The target was a FecR domain-containing protein from Pseudomonadota, possibly a single domain of it: MSLDTQTAVDITFDATQRLLHLRAGEILVTTHPDRLNRPLRVQTEQGVIRPVGTRFSVRQEANACRVSVFAGAVDVRPREAGSDLRVTAGQTVRFDRLGVSPATPLPAGAGDWAHGVLRVERMPLAAFVEELNRYRRGWLRCDPQVGPLLISGAFQLRDTDLVLSAVSQALPVQVVYRTRYWVTLQPRAV

The starting design was a 63-residue minibinder: MRVRVFLFRERIGPDRARWTFVRVFQLSPNEYSFFFLPPIDAPADDEEVERAFRRAQREAARQ

Predicted starting complex, target first:
Amino acid sequence: MSLDTQTAVDITFDATQRLLHLRAGEILVTTHPDRLNRPLRVQTEQGVIRPVGTRFSVRQEANACRVSVFAGAVDVRPREAGSDLRVTAGQTVRFDRLGVSPATPLPAGAGDWAHGVLRVERMPLAAFVEELNRYRRGWLRCDPQVGPLLISGAFQLRDTDLVLSAVSQALPVQVVYRTRYWVTLQPRAV
Amino acid sequence: MRVRVFLFRERIGPDRARWTFVRVFQLSPNEYSFFFLPPIDAPADDEEVERAFRRAQREAARQ
Repeated sequence: MSLDTQTAVDITFDATQRLLHLRAGEILVTTHPDRLNRPLRVQTEQGVIRPVGTRFSVRQEANACRVSVFAGAVDVRPREAGSDLRVTAGQTVRFDRLGVSPATPLPAGAGDWAHGVLRVERMPLAAFVEELNRYRRGWLRCDPQVGPLLISGAFQLRDTDLVLSAVSQALPVQVVYRTRYWVTLQPRAV
Repeated sequence: MRVRVFLFRERIGPDRARWTFVRVFQLSPNEYSFFFLPPIDAPADDEEVERAFRRAQREAARQ
């Protein structure tokens, strides 16, 4: 199991089941046989996900839960629904307490965070900076003047300072380290 | 469309560095696409890495 940044999960394994309670953030789960043959379950605010020999991710969003299946299948049961919906490999769904969205193909870059990569397409620099800051301590901010610049690519999260350096070299922005924990991106001085 | 190439060097030992080539495609005045090549662990003053970088720069300039 891999945890994305800012993730809270409670783990409860007992004689009858393996329970993961996802309270916030995102997890990537790869299931393997259990010696005690206990089912694995992921509980979210919106319901329960039951994997069927699978590799999948679960993200707790503000009012829904996103499930992406990379291999195998999962059964999703919204808290107030009477039945499961099976989600198979190559699909993603969102569900709330009442129901499950239509399945869509996996978005580009789904699950890449578990491999230390941030993949983005036409992302505003302001949003990109917010995503990067999830992998840093301190405060990383973007001046509104450069916020609308669009970035695409696959970025190694192992060294976010290298990422900031590459952005500074290629875009008309400069990275100012006011302290090691306070960093701003702003328009490049002439 | 403009293509630019950058070379980054991160020291990983006394005389060793991790070299990263980055190609950046400027698709419009406000849109940039980054392509990071796999890093190379090599001597911090490796002449072959520097020659490869200069060659890549010349090829990008022909765009």

All structures and binding changes described here came from computer prediction, and none was measured in the lab. Residues numbered above 120 are the target's, and the rest are the binder's.

The binder's third strand paired with a target strand through backbone hydrogen bonds at L150 and S152. From that strand, Y32, F34 and F36 reached toward a neighboring target helix, while E31 formed a salt bridge with R122. F6 and F8 on the first strand and V24 on the second also lay against the helix. Each round altered the template, meaning the best design up to that point.

## Round 1: F36L

F36 rested on target F155 and A166. Predicted binding deteriorated after F36L. Leucine kept F155 but lost A166, suggesting that it was too small to span strand and helix.

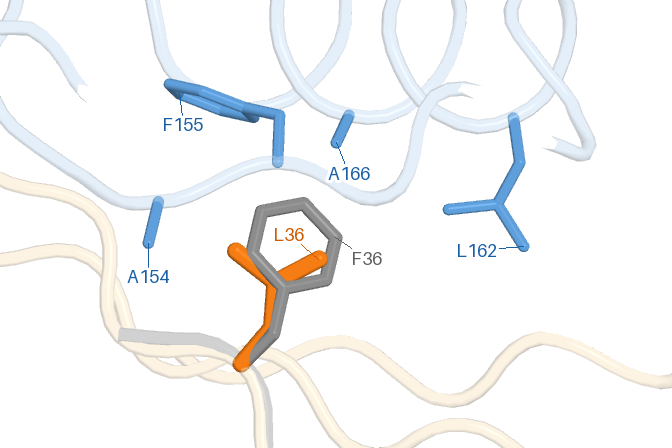
F36L near target F155 and A166, with the old side chain gray, the new one orange and target residues blue. Each close-up shows one of several predicted models, with close polar atoms joined by dashes; the text follows the consensus of the predictions, so the two can differ.

## Round 2: F34V

F34 sat among I151, F155, A166, V167, A170 and L171. In the model, F34V appeared to compromise binding severely. No reliable bound arrangement emerged, probably because valine left this hydrophobic pocket largely empty.

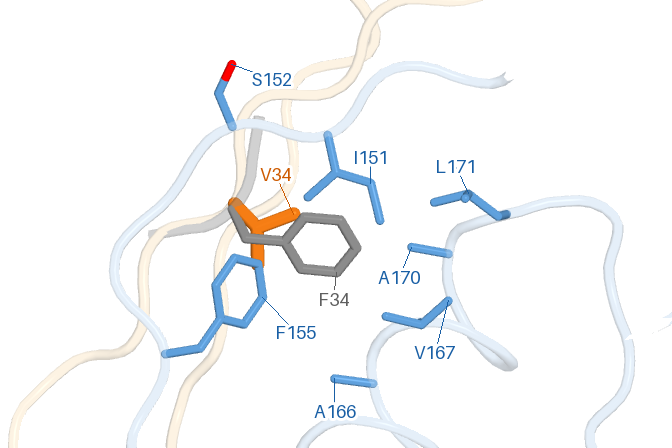
F34V overlaid on the earlier design's pose, among target I151, F155, V167 and L171.

## Round 3: L27P/S33R/D46S

S33 only grazed S152, and the loop residues L27 and D46 had no lasting target contact. The variant was predicted to bind more avidly and became the template. R33 lay against S152 and formed a salt bridge with E121, while R4 gained contact with A170. The charge pair was a plausible cause, though the substitutions were not tested separately.

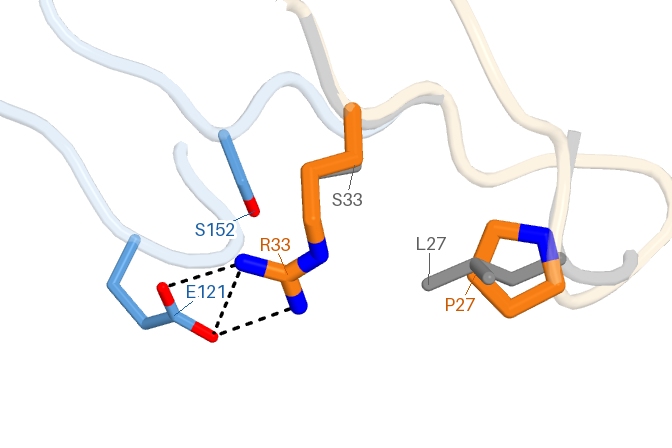
S33R and L27P, with target E121 and S152.

## Round 4: F6T/N30G/Y32V

F6 touched Q169 and A170, and N30 touched L149 and bonded to the L150 backbone. Y32 paired with the target strand and covered A170, L171 and P172. Modelled binding deteriorated sharply, leaving no credible complex. Replacing both rings with small side chains probably removed too much packing, and glycine may have loosened the loop.

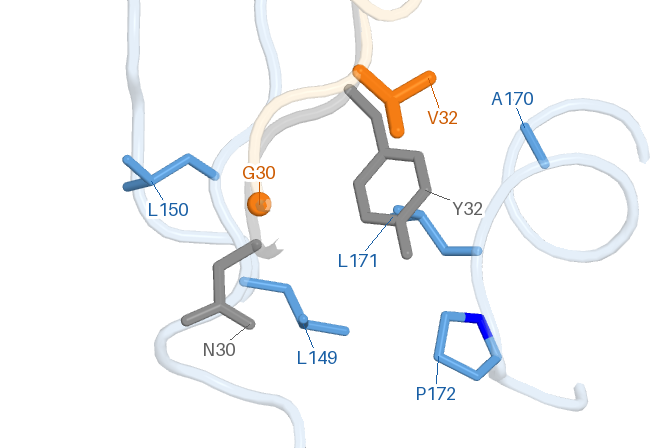
Y32V and N30G, with target L149, L150, A170, L171 and P172.

## Round 5: R4Y/F8E/I40D

R4 hydrogen-bonded to the A170 backbone, F8 lay across L162, S165, A166 and Q169, and I40 made no regular contact. Together the substitutions appeared to compromise predicted binding. Y4 disengaged, F6 shifted from A170 to A166, and T20 lost a contact with L162. E8 hydrogen-bonded to S165 and the A166 backbone, which may have been poor compensation for the ring's broad cover.

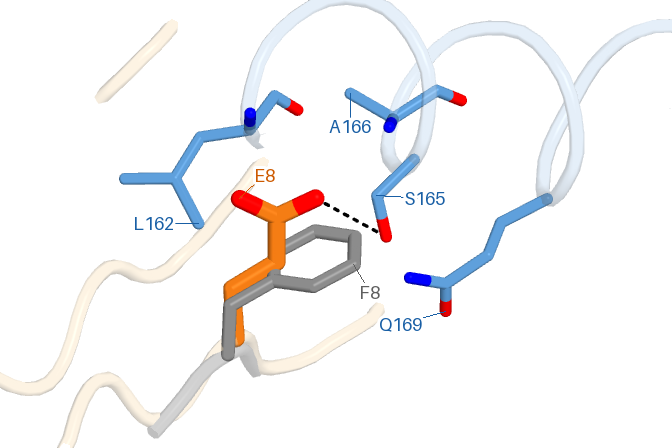
F8E against target L162, S165, A166 and Q169.

## Round 6: F6M/R33M/F36L

F6 contacted Q169 and A170, R33 paired with E121, and F36 spanned F155 and A166. This binder was expected to bind less avidly than the template. M6 traded A170 for A166, M33 lost the salt bridge, and L36 again missed A166. F36L had been unfavorable alone, so the cost of the methionines remained uncertain.

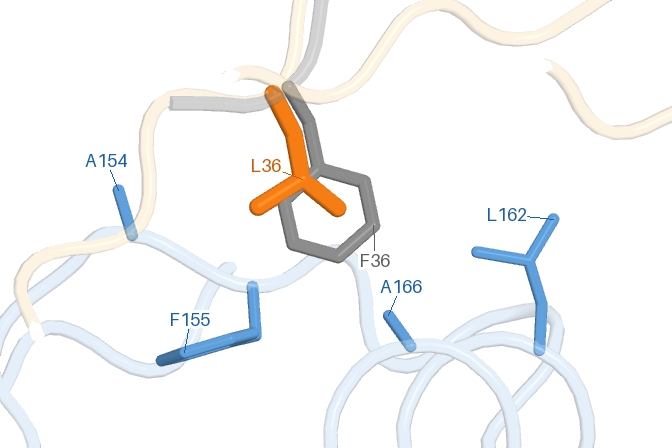
F36L beside target F155, L162 and A166.

## Round 7: F36Y

The F36 ring met F155 and A166. Computed binding deteriorated after F36Y. Tyrosine retained only F155, and T20 lost L162. Since leucine had also lost A166, the site seemed to need phenylalanine's particular shape, with tyrosine's hydroxyl perhaps too bulky or polar.

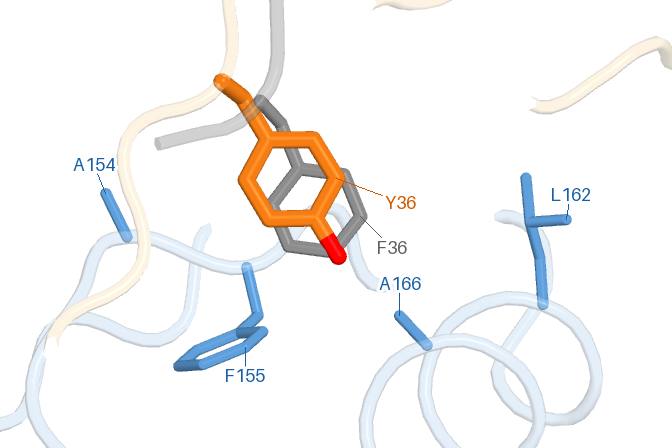
F36Y beside target F155, L162 and A166.

## Round 8: E10R

E10, on the first strand, sat close to the similarly charged D159. E10R appeared to boost binding in the prediction and was carried forward. R10 formed a salt bridge with D159, so the gain likely came from turning repulsion into attraction.

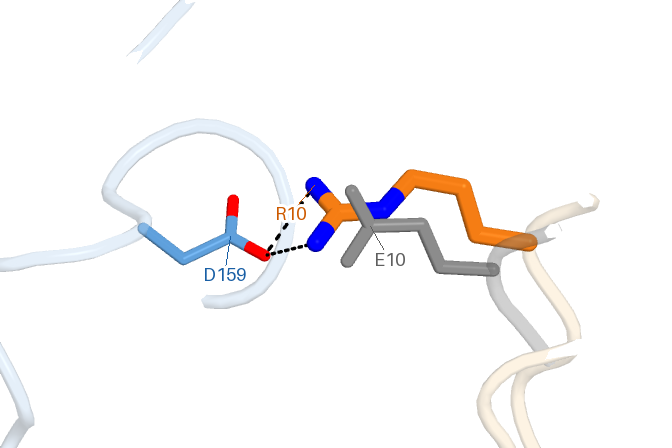
E10R and target D159.

## Round 9: V49I

V49 lay in the binder's helix, without persistent target contact. The variant was expected to bind about as avidly as the template, which was retained. I49 also stayed off the target, consistent with a conservative change outside the interface.

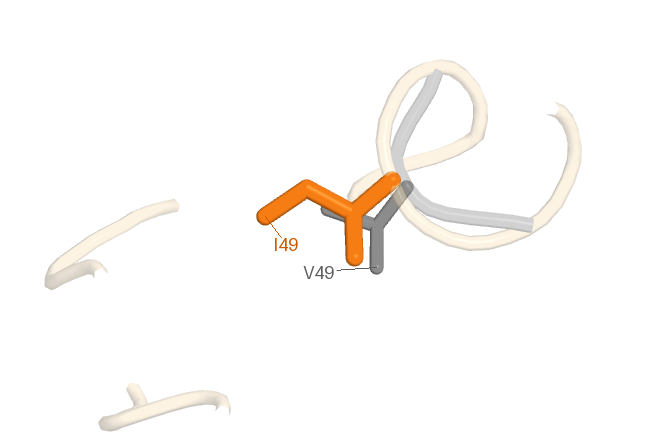
V49I, with no target residue close enough to draw.

## Round 10: F8L/R10I/Y32Q

F8 covered the target helix, R10 paired with D159, and Y32 lay over A170, L171 and P172. Predicted binding deteriorated greatly, and the binder could not be placed with confidence. The combined loss of aromatic packing and a charge pair was the likely reason.

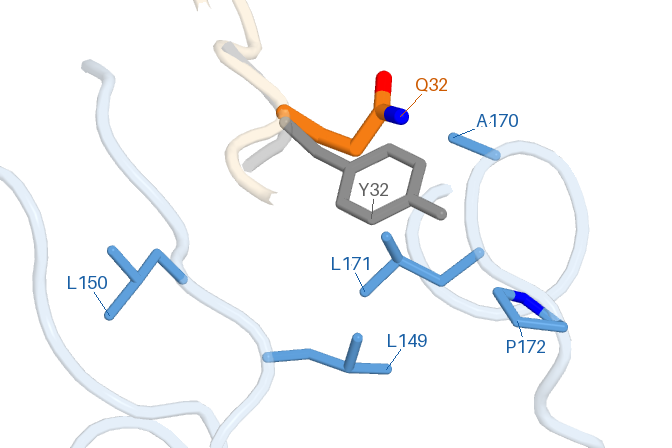
Y32Q near target L150, A170, L171 and P172.

## Round 11: R4K/V24P/Y32L

R4, V24 and Y32 all touched A170, with Y32 also reaching L171 and P172. The substitutions appeared to compromise modelled binding heavily, and no dependable docking resulted. Proline lacks a backbone NH and may have disrupted the second strand, so leucine at 32 could not be blamed alone.

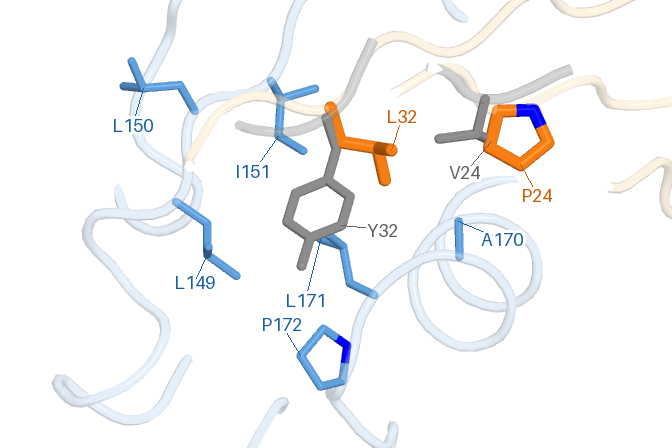
Y32L and V24P near target A170, L171 and P172.

## Round 12: V22M

V22, on the second strand, had no consistent target contact. The binder with V22M was predicted to bind less avidly than the template. M22 reached A166, but R4 lost its packing on A170 and F36 lost a contact it had acquired with L162. The longer side chain may have crowded an already fitted surface.

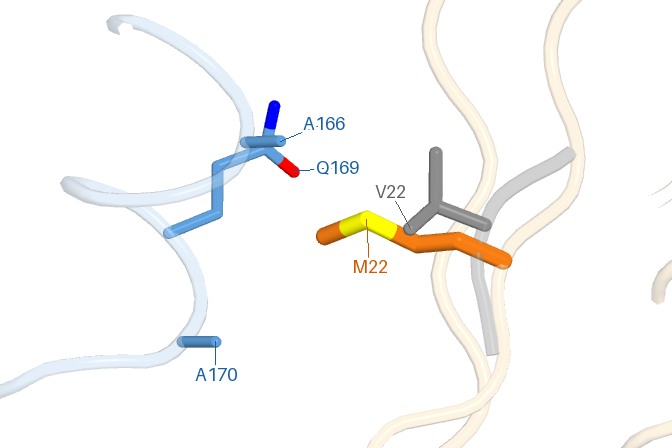
V22M near target A166, Q169 and A170.

## Round 13: R10E/R33E/F36Y

R10 and R33 paired with D159 and E121, and F36 touched F155, L162 and A166. Computed binding deteriorated markedly. Both salt bridges vanished, and Y36 kept only F155. E10 paired with R158 but again sat near D159, while binder R18 approached the like-charged R158. Mismatched charges probably compounded the tyrosine's poor fit.

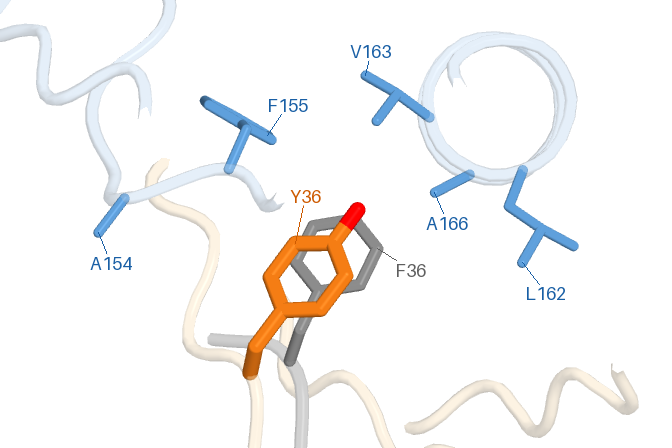
F36Y with target F155, L162, V163 and A166.

## Round 14: N30G/R33E/F36R

N30 contacted L149 and L150, R33 paired with E121, and F36 occupied its nonpolar site. Predictions indicated that the substitutions badly compromised binding, with no trustworthy bound structure. An acid facing E121 and a charge beside F155 and L162 were both plausible liabilities.

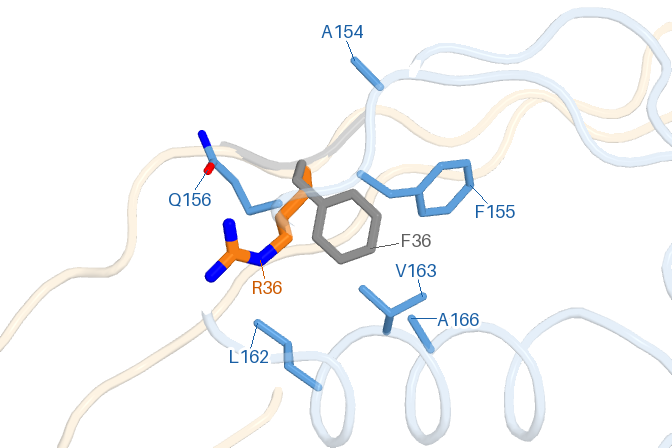
F36R overlaid on the earlier design's pose, near target F155, L162 and A166.

## Round 15: R23W/S28A/A52R

R23 on the second strand, S28 in a loop and A52 in the helix all lacked stable target contacts. The variant was expected to bind more avidly and became the template. None of the new residues engaged the target, and N30 lost L149, so the contacts did not explain the gain.

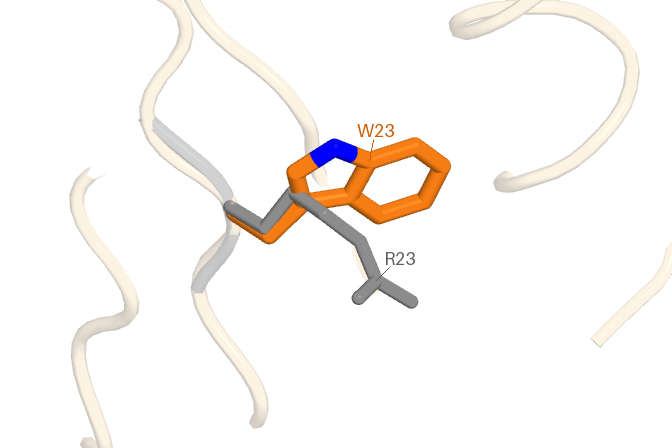
R23W, with no target residue close enough to draw.

## Round 16: E31R/Y32N/R33Y

E31 and R33 formed salt bridges with R122 and E121, flanking Y32 on the pairing strand. Modelled binding deteriorated steeply. R31 faced the like-charged R122, and Y33 kept only S152. N32 retained L171 and its backbone bond to S152 but lost A170 and P172. Backbone pairing with L150 disappeared, and F34 lost L171. Charge matching, packing and strand pairing had apparently suffered together.

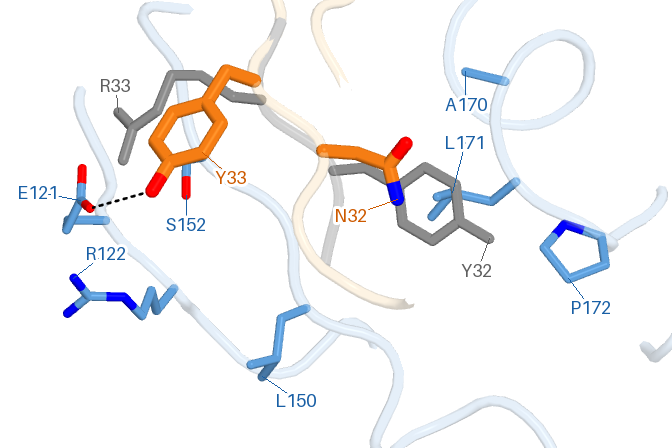
Y32N and R33Y, with target E121, R122, S152, A170, L171 and P172.

## The resulting design

The best design came from round 15 and carried E10R/R23W/L27P/S28A/S33R/D46S/A52R. Its interface was modelled with confidence, and it was predicted to bind far better than the start: MRVRVFLFRRRIGPDRARWTFVWVFQPAPNEYRFFFLPPIDAPADSEEVERRFRRAQREAARQ

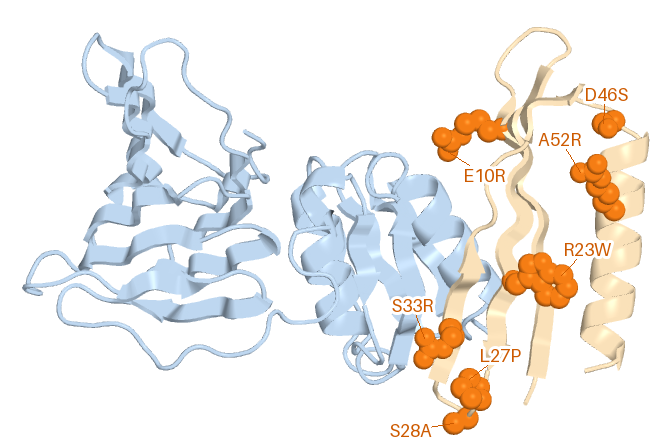
The whole final complex, with the target pale blue, the binder pale orange and side chains differing from the start as orange spheres.

## What the target wanted

The predictions favored a strand paired with target L150 and S152, carrying large hydrophobic side chains toward the helix. F34 filled the central pocket, and phenylalanine at 36 outperformed both leucine and tyrosine. Y32, F6 and F8 extended the aromatic cover, with R4, T20 and V24 alongside. Every variant lacking Y32 fared far worse, although neither it, F6 nor F8 was ever changed alone.

Around this core, the predictions favored complementary charges: arginine at 10 for D159, arginine at 33 for E121 and glutamate at 31 for R122. Only the first was tested in isolation. They argued against shrinking the aromatics or making them polar, reversing those charges, lengthening V22 to methionine and, less certainly, placing proline within the second strand.